Student: What is the target, and what do we start from?

Tutor: The target is a DVUA0089 family protein from Massilia sp. SGZ-792, possibly just one domain of it. The binder is a nanobody of 123 residues, numbered sequentially along its chain rather than by an antibody scheme. All structures and outcomes here are computed, not measured, so every binding effect is a prediction.

Student: Then these are our sequences.

Target: MKTALSLLTALLLHASVNAQATYEQSFNGHLELHNQVEYHTIPIYSGRGNLRVWTDSYTSAASFDPVITLWHNGARVAMSDDNQTVNPLYQHPRDAGLVLSALPLGTYVVTITAYPNFPLNNRIGGGFVYDAQTPVPIRGWCPPGAPGPVCRTDRHFSLHWTVQ

Starting nanobody: QVQLQESGGGLVQAGGSLRLSCTTSGLTSSLKSLSWFRQAPGEEREFVGAINLIVGLLDYADSVKGRFTISRDNAKNTFYLQMNSLKTEDTAVYYCAANKLSGIKYAEYYDYWGQGTQVTVSS

The predicted pose of the binder on its target:
Amino acid sequence: MKTALSLLTALLLHASVNAQATYEQSFNGHLELHNQVEYHTIPIYSGRGNLRVWTDSYTSAASFDPVITLWHNGARVAMSDDNQTVNPLYQHPRDAGLVLSALPLGTYVVTITAYPNFPLNNRIGGGFVYDAQTPVPIRGWCPPGAPGPVCRTDRHFSLHWTVQ
Amino acid sequence: QVQLQESGGGLVQAGGSLRLSCTTSGLTSSLKSLSWFRQAPGEEREFVGAINLIVGLLDYADSVKGRFTISRDNAKNTFYLQMNSLKTEDTAVYYCAANKLSGIKYAEYYDYWGQGTQVTVSS
């Protein structure tokens, strides 16, 4: 997916407010393959460096279970597998979320992958657990789970963040 | 849509170097990766390397790591493959490809392809 902003996202920032201390962004898209990594940039150029990042697209066992990782200058800042506390009215327990404060200014990257495709190490260039696997379409992918494999058919993700 | 055109192929002796170019045009804003693939006679297309257009990360097939380098010139909409220490097994038609997905090493997931440029490495 081109990172097209949905018509329901927060008000689009005009050029004069791109350095605005507080803003919100939303993206909708699809992971097509179990080993796909989705990348989005998060500019933090002013303000307190407070960041909330979350998914709210896990709606059933058919949904892939999102993992988000936040990166800065190629280094892992934080990772979330299951955290519904960022925007709990809309999140499921299997959704991901991060709340961070006092971040240094700069451009951050958030990655979205399908559980359990975690980063291999603390560098973004170090890759992810499934990088060497032959791709499997999310539709019909049945990763291990408890009490047994959980088959996915829903490729959709929605990703949100706020910067203060 | 997206148009891709390779150039720079030719004949080179083993141990030599060659630089391939791929110019891109059209509606390129949706692309997430640019990749090189190659196809030797009688073989399937093989991933050579890619650049992630969102974050600039480079990825290479193991067979070419340390010998091949990918770079870009955004002002010229040109994507390069610098091939050093060439071996006879590098002989192939080289293709530039573009994709709306990132991290994908399989040819069937690429929608946009150039026509290819021949590289021949003699012993």
């Amino acid at each position: 997916m081109k990172t097209a902003l949905s018509l329901l996202t927060a008000l689009l920032l005009h050029a004069s407010v791109n350095a605005q201390a507080t803003y919100e962004q939303s993206f909708n898209g699809h992971l097509e393959l179990h080993n796909q990594v989705e990348y989005h940039t998060i500019p933090i150029y002013s303000g307190r460096g407070n960041l909330r990042v979350w998914t709210d697209s896990y709606t059933s066992a058919a949904s892939f279970d999102p993992v988000i990782t936040l990166w800065h200058n190629g280094a892992r800042v934080a990772m979330s597998d299951d955290n519904q506390t960022v925007n709990p009215l809309y999140q499921h327990p299997r959704d991901a979320g991060l709340v961070l404060s006092a971040l240094p200014l700069g451009t951050y990257v958030v990655t979205i992958t399908a559980y359990p495709n975690f980063p291999l190490n603390n560098r973004i260039g170090g890759g992810f657990v499934y990088d060497a696997q032959t791709p499997v379409p999310i539709r019909g992918w049945c990763p291990p789970g408890a009490p047994g494999p959980v088959c996915r058919t829903d490729r959709h993700f929605s990703l949100h963040w706020t910067v203060q | 849509q997206v148009q891709l055109q390779e150039s720079g192929g030719g004949l080179v002796q083993a141990g030599g170097s060659l630089r391939l170019s791929c110019t891109t045009s059209g509606l390129t804003s949706s692309l997430k990766s640019l990749s090189w693939f190659r196809q030797a006679p009688g073989e399937e297309r093989e991933f050579v390397g890619a650049i992630n257009l969102i974050v600039g990360l480079l990825d290479y097939a193991d067979s070419v790591k340390g010998r091949f380098t990918i770079s870009r010139d955004n002002a010229k909409n040109t994507f390069y493959l610098q091939m050093n220490s060439l071996k006879t097994e590098d002989t192939a038609v080289y293709y530039c490809a573009a994709n709306k997905l990132s991290g994908i090493k399989y040819a069937e997931y690429y929608d946009y392809w150039g026509q290819g440029t021949q590289v021949t490495v003699s012993s």

Where is the site?

Tutor: It spans the target's strand residues Glu38, Tyr39, Thr41 and Val109, helical Ile124 and Gly125, and loop residues including Glu32, Leu33, Asn35, Gln36, Val37, Phe128, Asp131 and Pro135. At the start, the nanobody's CDR1 makes a salt bridge from Lys32 to the target's Glu38, CDR2 lies by Tyr39, and CDR3 stretches toward Leu33 and Pro135. Each substitution is in the nanobody, and each candidate is compared with the parent sequence, meaning the best design so far.

Student: Is it true that Val55→Trp, Ser102→Leu and Ile104→Phe together would leave binding unaffected?

Tutor: No, predicted binding drops. In the parent, Val55 in CDR2 touches the target's Tyr39 and Val109. In CDR3, Ser102 rests against Tyr39 and hydrogen-bonds to the backbone of target Val37, while Ile104 meets target Leu33. All three replacements are bulkier, and leucine has no hydroxyl for hydrogen bonding. The candidate cannot be placed reliably on the target, and no single substitution can be blamed.

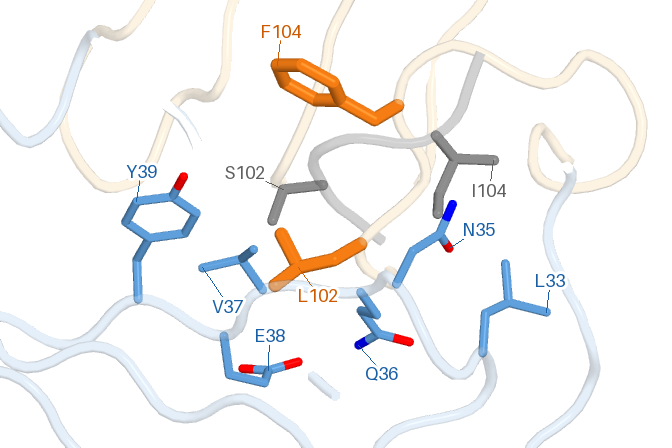
Ser102→Leu and Ile104→Phe overlaid on the parent's pose near target Leu33, Val37 and Tyr39, with old side chains gray, new ones orange and target residues blue. Each close-up shows one of several predicted models, with close polar atoms joined by dashes; some don't hold up in repeat predictions, and the text doesn't count them.

Student: Suppose I say Asn99→Leu would impair recognition of the target. True?

Tutor: True, according to the prediction. Asn99 in CDR3 has no lasting contact with the target, yet with leucine the binding arrangement becomes uncertain. Contacts don't explain this, though a polar side chain here may help the loop hold its shape.

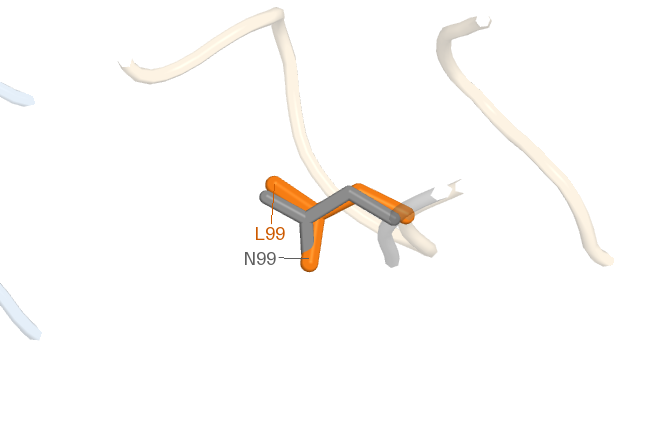
Asn99→Leu overlaid on the parent's pose, with no target residue near enough to draw.

Student: In which direction do Ser29→Ala, Val55→Ala and Leu101→Met push binding?

Tutor: Downward, in the prediction, with no dependable pose. Ser29 in CDR1 makes no regular contact. Alanine at 55 offers less surface to the target's Tyr39 and Val109, and methionine is more flexible than the CDR3 leucine that lies against the target's Glu32 and Gln36. Either could loosen the fit, but their effects can't be separated.

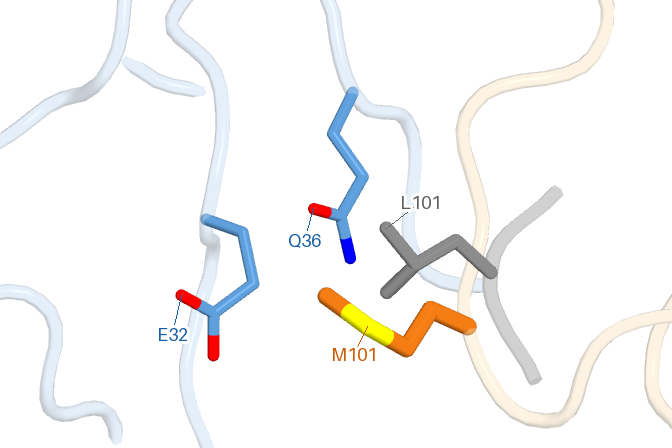
Leu101→Met overlaid on the parent's pose beside target Glu32 and Gln36.

Student: Consider Asn52→Asp. Does it raise, lower or preserve binding?

Tutor: It lowers predicted binding. Asn52 in CDR2 sits against the target's Tyr39, whereas the aspartate candidate has no clear placement. The two side chains are nearly the same shape, so the likely cost is a negative charge in a partly buried spot, or the loss of the amide's hydrogen-bond donor.

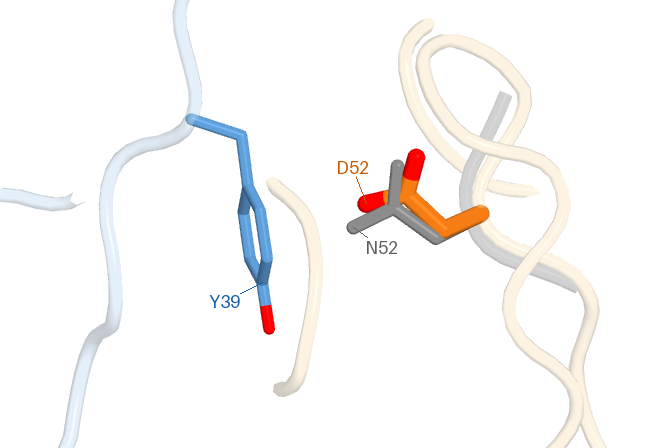
Asn52→Asp overlaid on the parent's pose next to target Tyr39.

Student: If Ile104→Phe were built on its own, would it beat the parent sequence?

Tutor: Probably not; it is predicted to fall short. The isoleucine's contact with target Leu33 gives way to an uncertain pose. Both side chains are hydrophobic, so this spot seems to suit a branched chain better than a broad, flat ring. This substitution may also account for some of the first candidate's loss.

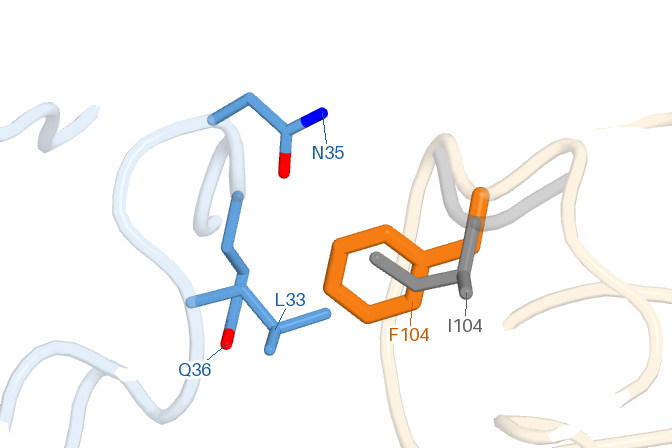
Ile104→Phe near target Leu33, Asn35 and Gln36.

Student: Is the candidate with Val55→Ile, Gly103→His and Glu108→Lys a stronger binder than the parent?

Tutor: Yes, it is predicted to be stronger, and it becomes the parent sequence. Ile55 keeps valine's contacts with the target's Tyr39 and Val109 and also reaches Ile124. In CDR3, Gly103 has no steady contact, but histidine lies against Tyr39 and hydrogen-bonds to it. Position 108, also in CDR3, stays off the target with either charge. The added contacts are plausible contributors, but the pose shifts too, and the credit belongs to the set.

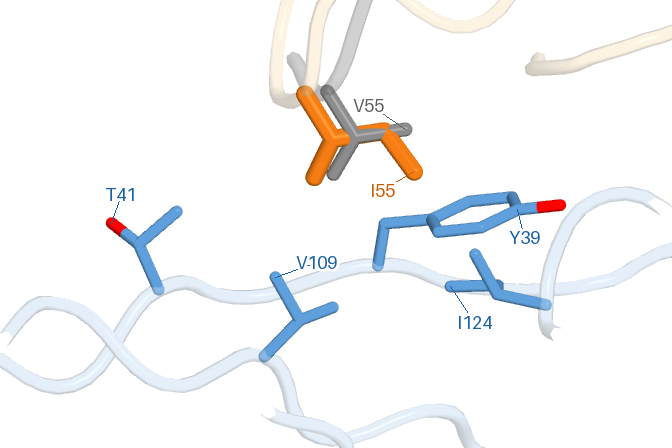
Val55→Ile among target Tyr39, Thr41, Val109 and Ile124.

Student: Would Ser33→Glu leave binding unaffected?

Tutor: No, predicted binding rises, and Glu33 is carried forward. Neither serine nor glutamate at this CDR1 position holds a contact with the target. The gains appear elsewhere: the nanobody's Leu57 in CDR2 now meets the target's Tyr39 and Ile124, and His103 meets Val37. The effect looks indirect, perhaps through how the loops settle.

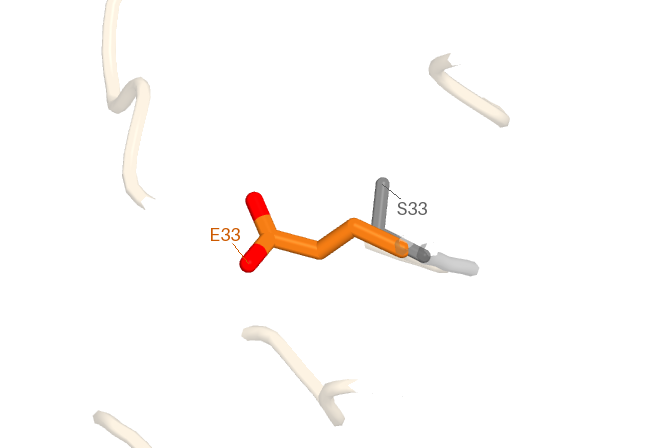
Ser33→Glu in the nanobody, with no target residue within drawing range.

Student: Ile55→Asn would impair recognition. Is that true?

Tutor: True, and the predicted loss is large. In the current parent, Ile55 nestles against the target's Tyr39 and Val109, while with asparagine no trustworthy pose emerges. A polar amide probably gives up its water here and gets little back from an aromatic ring and a valine.

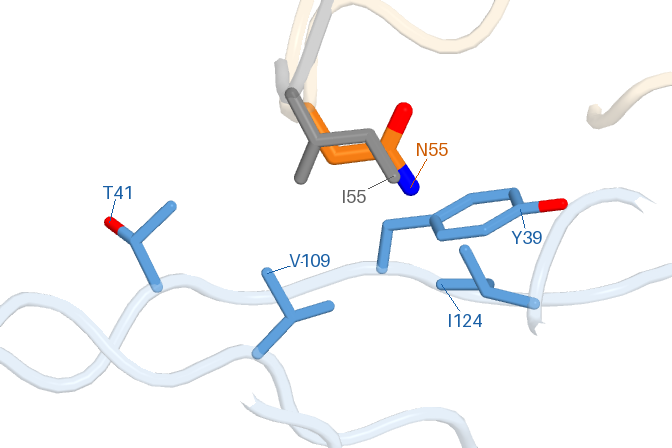
Ile55→Asn overlaid on the parent's pose near target Tyr39, Thr41, Val109 and Ile124.

Student: Which way does Leu101→Thr move binding?

Tutor: Sharply downward, in the model. Leu101 now spans the target's Glu32, Leu33 and Gln36, but threonine keeps only Gln36. The shorter, more polar side chain apparently cannot cover this loop. Even polar residues like glutamate have carbon stems that a leucine can lie against.

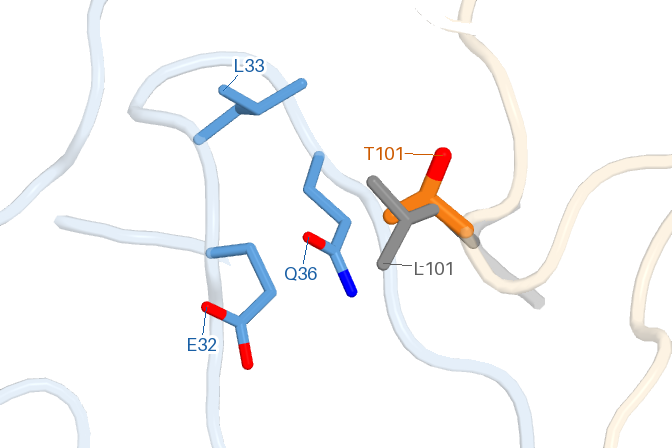
Leu101→Thr beside target Glu32, Leu33 and Gln36.

Student: Take Ile54→Leu, Leu57→Val and Tyr109→His together. Do they raise, lower or preserve binding?

Tutor: They lower predicted binding greatly. In CDR2, Leu54 keeps isoleucine's contact with the target's Tyr39 and adds Thr41, while the shorter Val57 holds Ile124 but loses Tyr39. In CDR3, His109 touches target Leu33 and Pro135 as tyrosine does. Elsewhere, the nanobody's Lys105 gains a salt bridge to target Asp131, and Ile104 loses target Asn35. Less cover on Tyr39 or a more polar ring at 109 could be responsible, but neither is isolated, and the new contacts don't compensate.

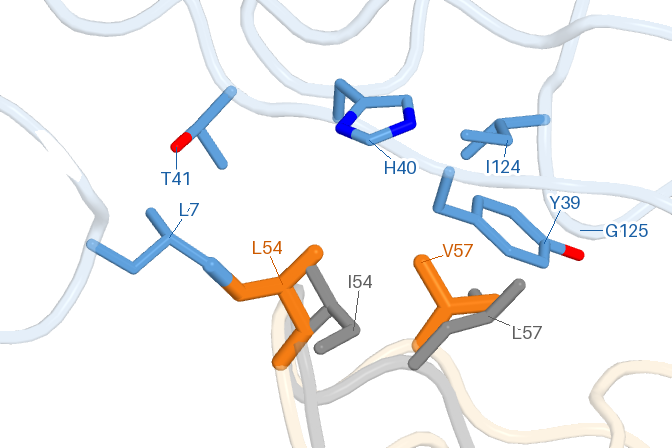
Ile54→Leu and Leu57→Val near target Tyr39, Thr41, Ile124 and Gly125.

Student: Assuming Tyr109→Phe were built, would it beat the parent?

Tutor: Probably not; the two are predicted to be about even, so the parent keeps its tyrosine. Phenylalanine lies against the target's Leu33 and Pro135 just as tyrosine does. That suggests the ring does the work on this nonpolar patch and the hydroxyl adds little.

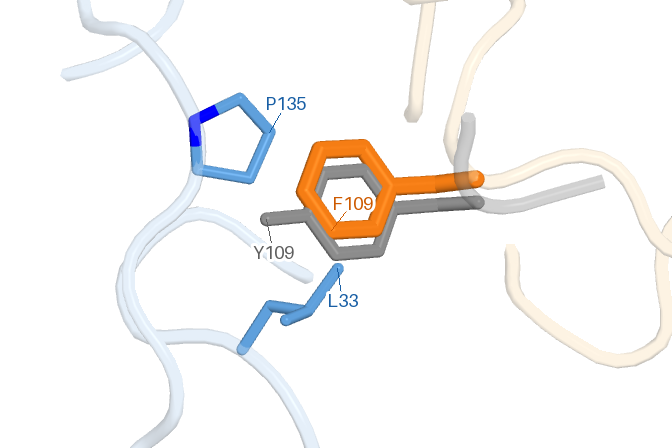
Tyr109→Phe against target Leu33 and Pro135.

Student: Is the Asn52→Trp candidate a stronger binder?

Tutor: No, it is predicted to be much weaker. Asparagine touches only the target's Tyr39, whereas tryptophan also reaches Val37 and Ile124, and the nanobody's Lys32 gains hydrogen bonds and other contact with Tyr39. But Leu57 loses Tyr39, Leu101 loses target Leu33, and His103 loses its hydrogen bond to Tyr39. The big ring seems to win its contacts by displacing its neighbours. Together with the aspartate result, this points to a small, neutral residue at 52.

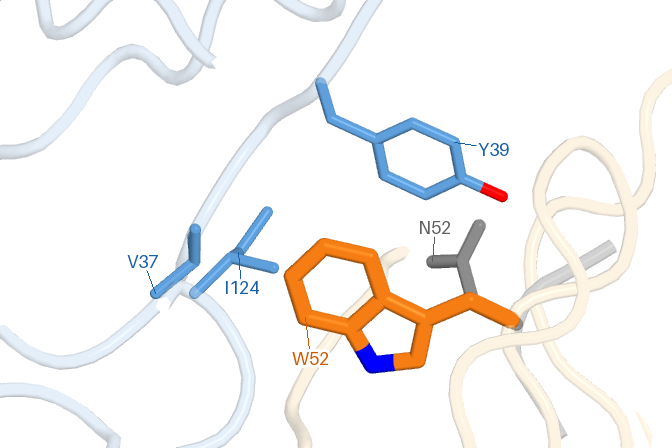
Asn52→Trp among target Val37, Tyr39 and Ile124.

Student: Is it true that Ile54→Thr, His103→Gly and Lys108→Glu would leave binding unchanged?

Tutor: No, predicted binding falls steeply, and the pose is no longer well defined. In this parent, His103 touches the target's Val37, Phe128 and Asp131 and hydrogen-bonds to Tyr39 and Asp131. Glycine has no side chain to do any of that. Threonine also puts a hydroxyl where Ile54 meets Tyr39, and the charge reverses at 108, away from the target. Losing histidine is a likely cause, though the other substitutions may share the blame.

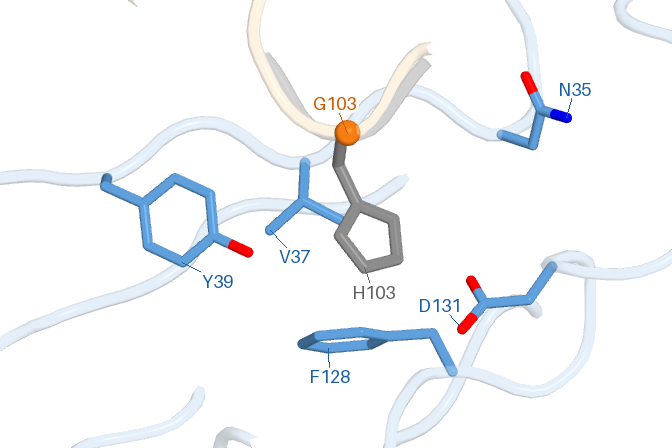
His103→Gly overlaid on the parent's pose near target Val37, Tyr39, Phe128 and Asp131.

Student: Suppose I claim Ile55→Leu would impair recognition. True?

Tutor: True, and severely so in the prediction. Leucine has the same size and much the same hydrophobicity, yet isoleucine's fit against the target's Tyr39 and Val109 is replaced by an unreliable pose. Shape seems to matter. Isoleucine and the original valine both branch at the beta carbon, next to the backbone, unlike the leucine, asparagine, alanine and tryptophan in the weaker candidates.

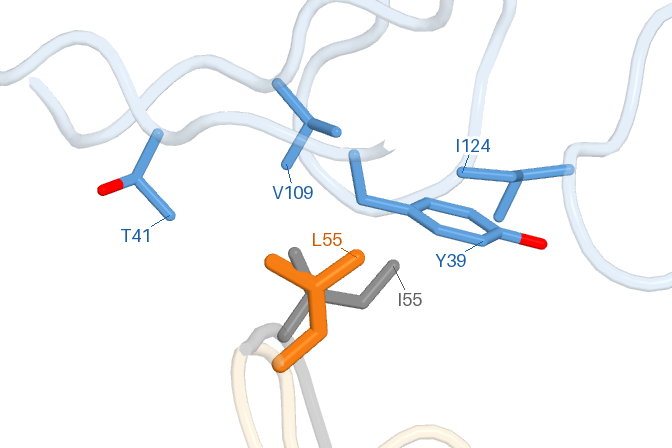
Ile55→Leu overlaid on the parent's pose near target Tyr39, Thr41, Val109 and Ile124.

Student: In which direction does Asn99→Gln push binding?

Tutor: Upward, by the prediction, so Gln99 is kept. Neither amide makes a lasting contact with the target, which leaves the gain unexplained by contacts. Since leucine fares worse here in an earlier parent, a polar group with a little more reach may support CDR3 from within.

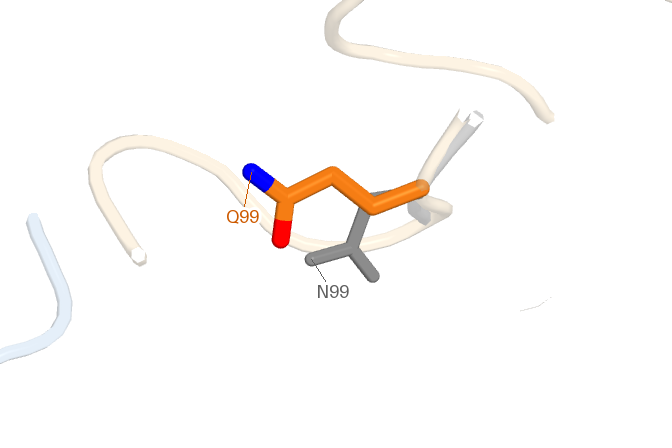
Asn99→Gln in the nanobody, with no target residue close enough to show.

Student: Which design comes out best overall?

Tutor: That one, carrying Ser33→Glu, Val55→Ile, Asn99→Gln, Gly103→His and Glu108→Lys. It is predicted to bind far better than the starting nanobody, and its interface is modelled with confidence.

Final nanobody: QVQLQESGGGLVQAGGSLRLSCTTSGLTSSLKELSWFRQAPGEEREFVGAINLIIGLLDYADSVKGRFTISRDNAKNTFYLQMNSLKTEDTAVYYCAAQKLSHIKYAKYYDYWGQGTQVTVSS

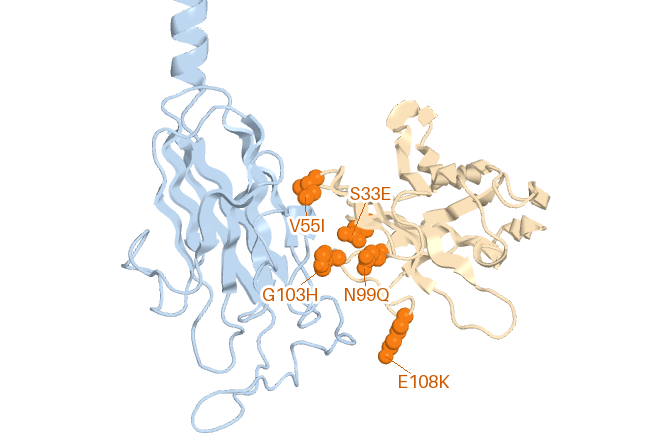
The whole final complex, with the target pale blue, the nanobody pale orange and side chains that differ from the start as orange spheres.

Student: So what does this target want from a binder?

Tutor: The predictions favor surrounding the target's Tyr39 with the nanobody's Ile54, Ile55, Leu57, Ser102 and His103. Position 55 appears to need a beta-branched hydrophobic side chain, and histidine at 103 offers hydrogen bonds to both Tyr39 and target Asp131. Around the target's Leu33, they favor leucine at 101, isoleucine at 104 and a tyrosine or phenylalanine ring at 109, which joins the nanobody's Tyr106 against target Pro135. The salt bridge from Lys32 to target Glu38 is retained, though never varied. Away from direct contact, the nanobody's Glu33 and Gln99 each improve predicted binding.

The predictions argue against negative charge or bulk at 52, asparagine or even leucine at 55, leucine at 99, a short polar residue at 101 and phenylalanine at 104. They favor side chains that fit together around Tyr39 over ones that add contacts at their neighbours' expense.